# Side-chain replacements in a nanobody against a hydrogenase expression/formation protein

Target, a hydrogenase expression/formation protein from Halieaceae (possibly a single domain): MIELEESMAEESVAITDMLGCGLLQLAADDDIDTISRAEGFKVLFFSGGKSRRSDAHDVAVALREILKDYRGRVRALLVPGDDNPELSARYRVLATPSLVLLKDDAILEVIPRVRDWADYAGAFQRYLGKPGVAGTETN

Starting nanobody: DVQLQESGGGLVQAGGSLRLSCAASGSISSLLEMGWWRQAPGKEREFVARISRGGEIKLADSVKGRFTISIDSAENTLALQMNRLKPEDTAVYYCFAINLYRYWGQGTQVTVSS

This is the structural model for those sequences.
């Protein structure tokens, strides 16, 4: 049975939810290098073009749960999907979707394509330690 | 999809003014930011100004105090008012817009003569 959509595939609800609640910020190209070099832990989410929408959603679902577990300890940026090959090369992104993990002015790791939950959780724990929300610390 | 069409470029004497416009059409309700970049001959494209859906404005340091960015939501038109133009402002000016993707106009030439 063929299901026909009257329009093109819809955008990821995980991405739009994160943008709406502030877990993820859209990065304008003029800001990306400045923010990526700022102090602290950052994640750049290279979501990819429209052909990558389903994979981008799968990564976004995982990223959303990670960011909830590390709220206040990670700054997450969405890099708009249509191509900027100079920017991709600068952050070592060869395939989309990808997550680029950064600390201060250094790239820690690039996680290409859709991975298992354990891969994402392990990567964040390796660099940030045990999950925990910074804003929920005792007064 | 979003389509962007620039207008308003031209030749102007140093110290003069120009107003650029960019008409947006298509799926424009999804746009989160719109703005301008420019590219001088032999140089990389550089940021000029942007305005977000919430009305937050950012200007490049080189144009602060001289350029003003605005949007007419009723006409879906982005404007860049350029005052006290300098020969260094000579470039092709590109309208851009972003949601989860990037959109660019074809560019409009601005030439500032001494």

The site is built largely from target loops: an acidic stretch, D29 to D31, preceded by the nonpolar L26 and A28, and the segments S47 to K50 and P80 to N84. Target E11, I15 and R53 also contribute. The nanobody meets the acidic stretch with R50 and K58 of CDR2 and with framework W37 and F47, while CDR3 reaches across the other loops.

All structures and binding outcomes described here come from computational prediction, not from measurement. Residues are numbered sequentially along each chain, without an antibody numbering scheme. Every replacement is in the binder, and each mutant is compared with the template, the best design up to that point.

## CDR3 and the CDR1 edge

The first mutant is R102Y/Y103H. R102 forms a salt bridge with target D29, packs against P80 and hydrogen-bonds to the backbone of P80 and D82, while Y103 only grazes target K50. Predicted affinity falls sharply. No reliable pose emerges, so new contacts cannot be assigned. Tyrosine lacks arginine's charge and multiple hydrogen-bond donors, which makes position 102 the likelier cause.

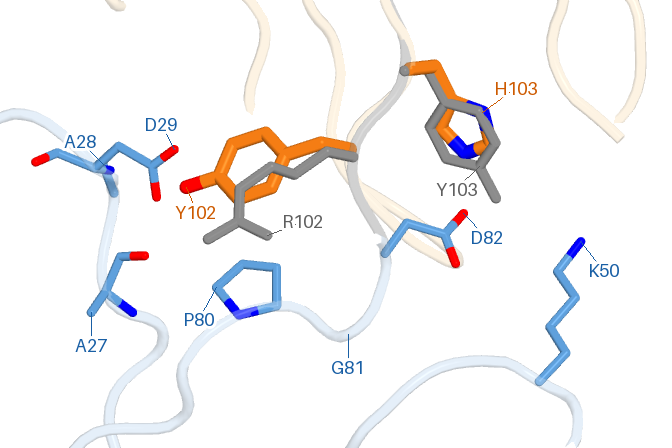
R102Y/Y103H laid onto the template pose near target D29, K50 and P80 to D82, with old side chains gray, new ones orange and target residues blue. Each close-up shows one of several predicted models, with close polar atoms joined by dashes; the text goes by what most predictions agree on, which may be fewer bonds.

S30D/I98L changes a CDR1 serine with no persistent target contact and a CDR3 isoleucine that rests on target L26. Predicted affinity is essentially unchanged, and the template stays. D30 of the binder makes no lasting contact either. L98 touches both L26 and P80 of the target, but binder L100 and Y101 stop packing against target E11, so the differences may cancel.

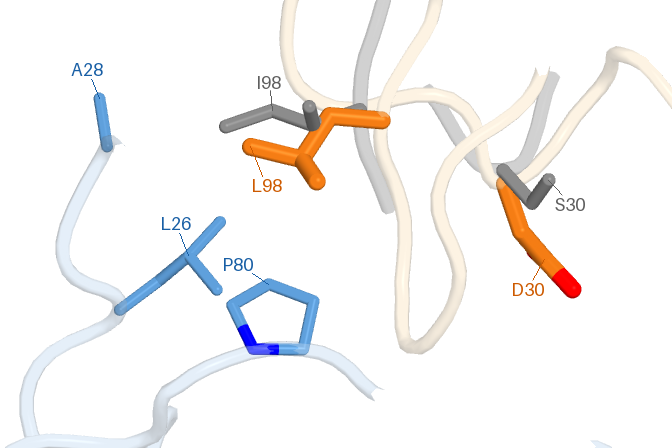
S30D/I98L with target L26, A28 and P80.

In L32F/Y103R, the CDR1 leucine that packs against target L26 becomes aromatic, and the tyrosine at the fringe of target K50 becomes basic. The modelled interaction gets much weaker, and the binder has no dependable placement. Phenylalanine may fit poorly against L26, or arginine may be repelled by K50; the pair does not separate these possibilities.

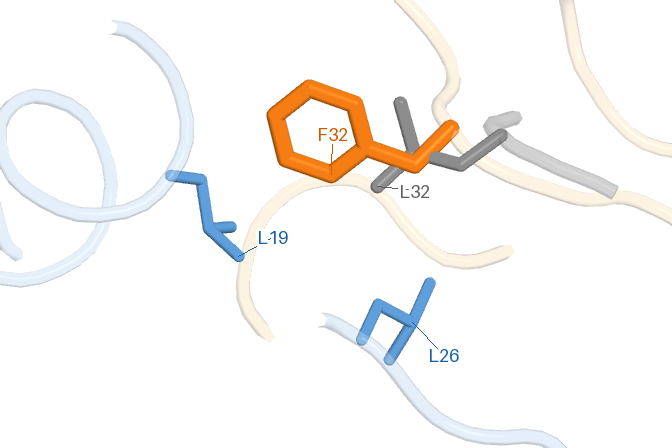
L32F with target L19 and L26.

Y101K/Y103L replaces both CDR3 tyrosines. Y103 is peripheral, whereas Y101 hydrogen-bonds to target E11 and R53 and lies against E11, G49, K50 and G81. The result is a large predicted loss, with no convincing complex. A flat ring suits the exposed backbone of glycine-containing loops, and a flexible lysine probably cannot reproduce that fit.

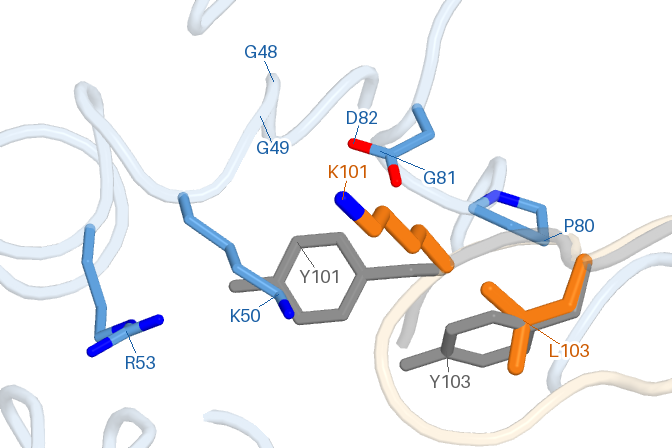
Y101K/Y103L laid onto the template pose, with target G48 to K50, R53 and P80 to D82.

E33L/N99D alters two residues with only slight contacts, E33 in CDR1 with target A28 and N99 in CDR3 with target L26 and P80. Predicted affinity rises, and this mutant becomes the template. L33 now packs against A28, while D99 merely brushes L26. Exchanging a carboxylate near the target's acidic loop for a nonpolar group plausibly helps, although a contribution from D99 cannot be excluded.

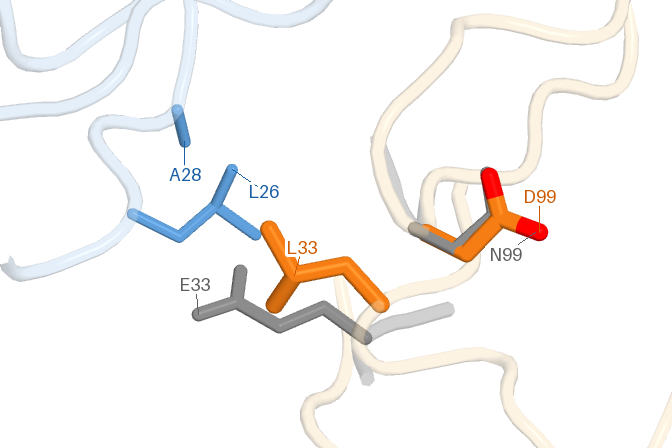
E33L/N99D with target L26 and A28.

## CDR3 positions 100 to 102

S52A/Y101W combines a change at a CDR2 serine that has no regular target contact with enlargement of the ring that bonds to target E11 and R53. The pair is expected to reduce affinity greatly, and its pose is uncertain. Aromatic character alone may be insufficient at 101, since tryptophan is bulkier and lacks the hydroxyl.

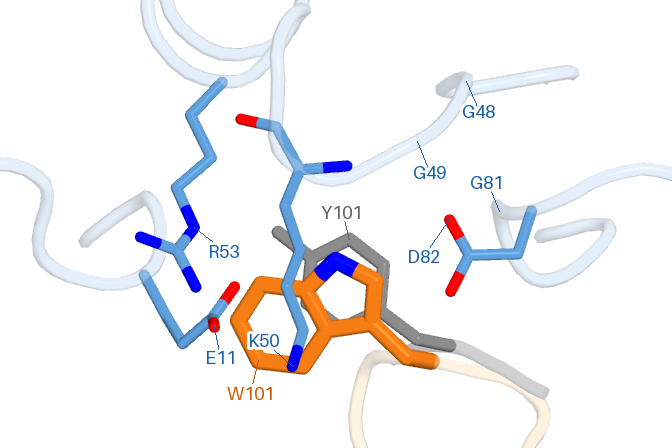
Y101W laid onto the template pose, with target E11, G48 to K50, R53, G81 and D82.

Y101T/R102H changes the tyrosine lying on target G49 and K50 together with the arginine paired with target D29. In this template R102 also hydrogen-bonds to the backbone of target P80, G81 and D82. Predicted affinity is far lower, and the model settles on no clear arrangement. Threonine keeps a hydroxyl but probably lacks the reach, and histidine is shorter than arginine and mostly uncharged.

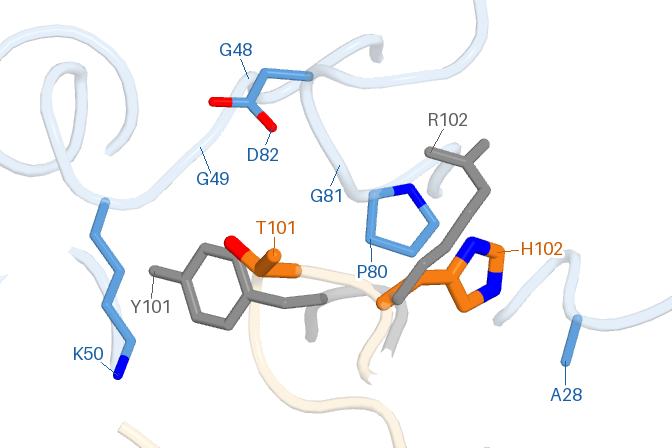
Y101T/R102H with target A28, G48 to K50 and P80 to D82.

L32N/R102I puts a polar residue in place of the leucine on target L26, and a nonpolar one in place of the arginine linking target D29 to the P80 loop. A steep predicted loss follows, leaving no trustworthy contacts to inspect. Both replacements seem mismatched: asparagine offers little hydrophobic surface, and isoleucine's side chain can form neither salt bridges nor hydrogen bonds.

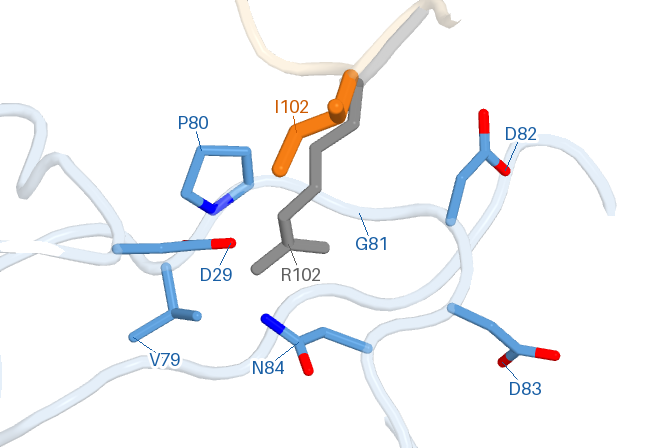
R102I laid onto the template pose, with target D29 and V79 to N84.

L100W/Y101W introduces adjacent tryptophans. L100 packs against target E11 and I15 and shares a backbone hydrogen bond with target G81, while Y101 bonds to target E11 and R53. The modelled interaction gets far weaker, with no well-defined pose. The larger rings may crowd CDR3 off the surface, but Y101W has already accompanied a loss, so the effect of W100 is unresolved.

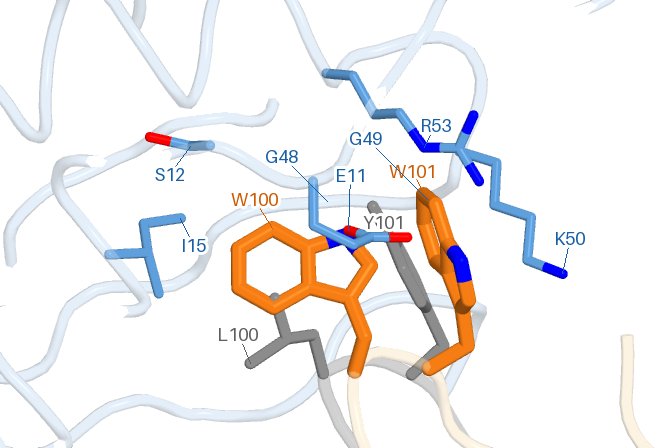
L100W/Y101W laid onto the template pose, with target E11, S12, I15, G48 to K50 and R53.

Y101R/R102G effectively moves the arginine back one position, removing the ring on target G49 and K50 and the side chain paired with target D29. Predicted affinity falls heavily, and the binder's position becomes unclear. Net charge is preserved, suggesting that placement matters. An arginine at 101 would sit near the like charges of target K50 and R53.

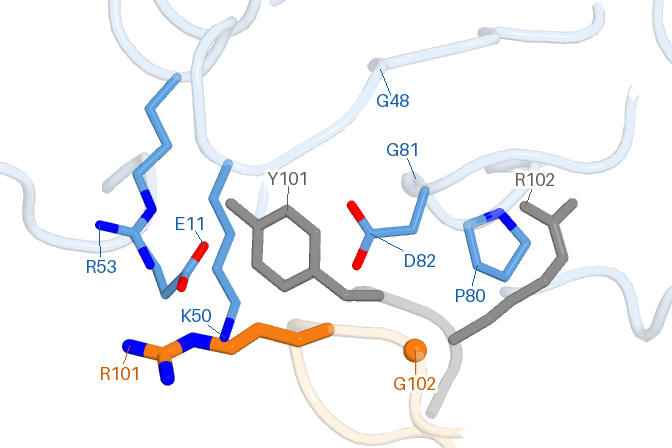
Y101R/R102G laid onto the template pose, with target E11, G48, K50, R53 and P80 to D82.

Y101R/R102V gives up the same tyrosine and arginine side chains, but places valine where R102 rests on target P80. Predicted affinity is again much lower, without a credible pose. Glycine's flexibility is therefore unlikely to be the whole explanation for the previous result, as both mutants lack the ring at 101 and the charge at 102.

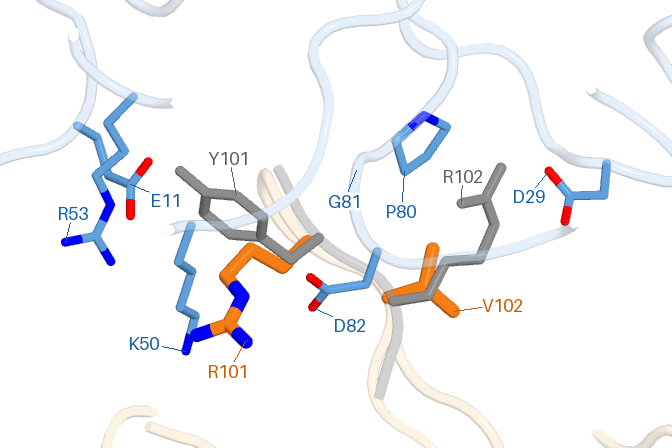
Y101R/R102V laid onto the template pose, with target E11, D29, K50, R53 and P80 to D82.

## CDR2 and the surface around target L26

R53K/I98T replaces binder R53, a CDR2 residue with no sustained target contact, and I98, which in this template packs against target L26 and P80. The modelled interaction gets stronger, and both replacements are carried forward. K53 also makes no steady contact, and T98 only skims L26. The contacts do not explain the gain, but they suggest that a large hydrophobic residue is dispensable at 98.

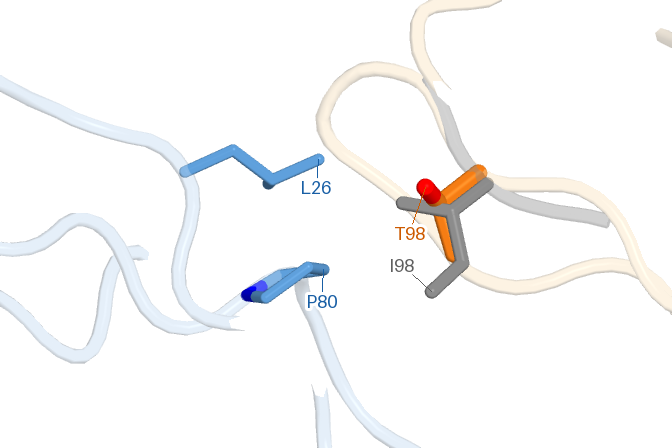
I98T with target L26 and P80.

R50K/L100R alters binder R50, which forms salt bridges with target D30 and D31 and packs against A28 and D30, along with L100, which lies on target I15. The pair is expected to reduce affinity severely, and no reliable complex forms in the model. Lysine keeps the charge but may not span both aspartates as arginine does. Arginine at 100 is long and charged for a nonpolar contact, so either replacement could be responsible.

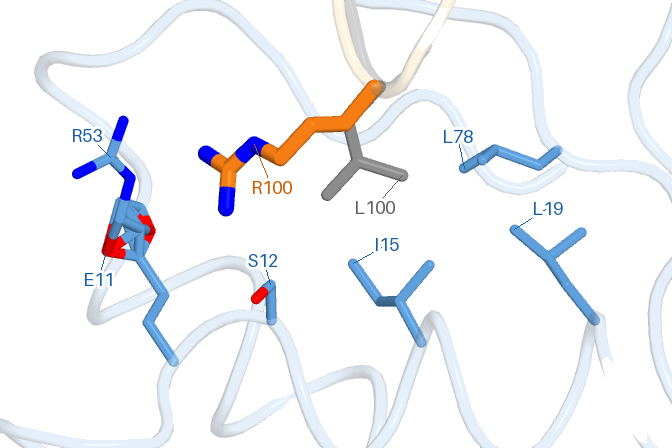
L100R laid onto the template pose, with target E11, S12, I15, L19, R53 and L78.

L33A/R102F trims the leucine now touching target L26 and A28 and substitutes a ring for the arginine bound to target D29 and the P80 loop. There is a large predicted loss, and the pose is indeterminate. Missing polar contacts at 102 would fit every other replacement tried there, and reduced packing at 33 may add to the cost.

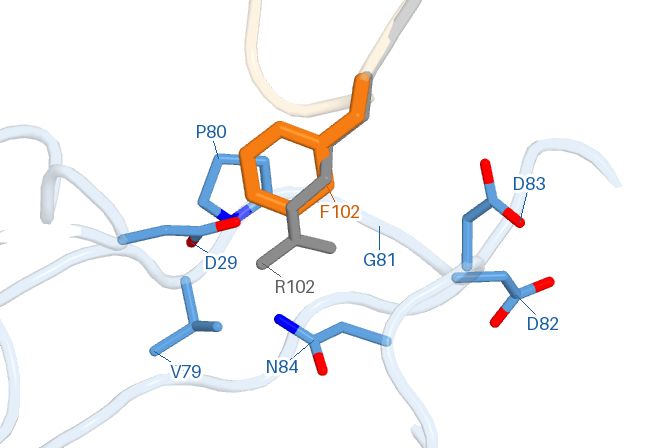
R102F laid onto the template pose, with target D29 and V79 to N84.

L31F/I57T changes a CDR1 and a CDR2 residue, neither in steady contact with the target. Predicted affinity is higher, and the mutant becomes the template. The new side chains also lack lasting contacts, but differences appear elsewhere. Binder T98 packs against target L26 and P80, and R102 packs against target D83 while losing its hydrogen bond to the D82 backbone. Binder E44 also no longer lies close to the like-charged target E86. The benefit may thus come indirectly, from a small shift in how the nanobody sits.

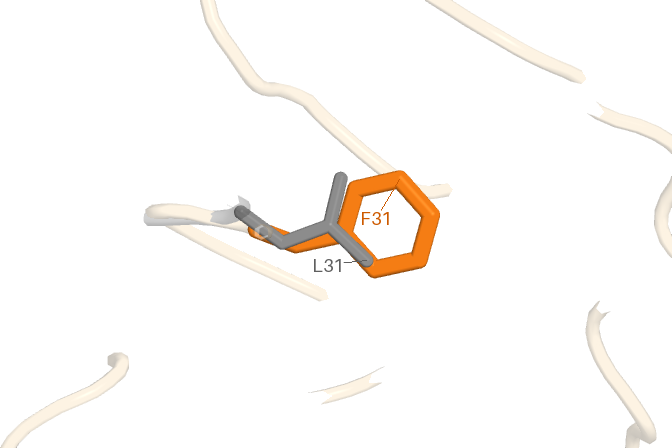
L31F, with no target residue near enough to be drawn.

## The complete interface

The best design carries L31F/E33L/R53K/I57T/I98T/N99D: DVQLQESGGGLVQAGGSLRLSCAASGSISSFLLMGWWRQAPGKEREFVARISKGGETKLADSVKGRFTISIDSAENTLALQMNRLKPEDTAVYYCFATDLYRYWGQGTQVTVSS

Its predicted affinity is far higher than that of the starting nanobody, although the modelled interface is only moderately confident.

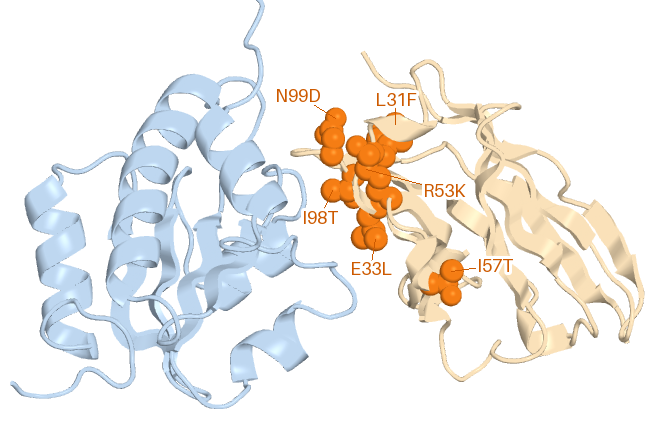
The final complex, with the target pale blue, the binder pale orange and side chains that differ from the start as orange spheres.

The predictions favor positive charge directed at the target's aspartates. Binder R50 and K58 pair with D30 and D31, supported by packing from W37 and F47. Binder R102 pairs with D29 and D83 and hydrogen-bonds to the P80 backbone. Beside it, the models favor tyrosine at 101, bonded to target E11 and lying on G49 and K50, and leucine at 100 against target E11 and I15. Target L26 and A28 appear to suit medium-sized nonpolar residues, here L32 and L33, with threonine sufficient at 98.

Replacing Y101 or R102 is best avoided, since every such mutant shows a large predicted loss. Changes at binder 32, 50, 100 and 103 also warrant caution, though each was tested only alongside another plausible cause. All mutants were pairs, so individual effects remain inferred. Overall, the predictions favor keeping the charged and aromatic core and varying the residues around it.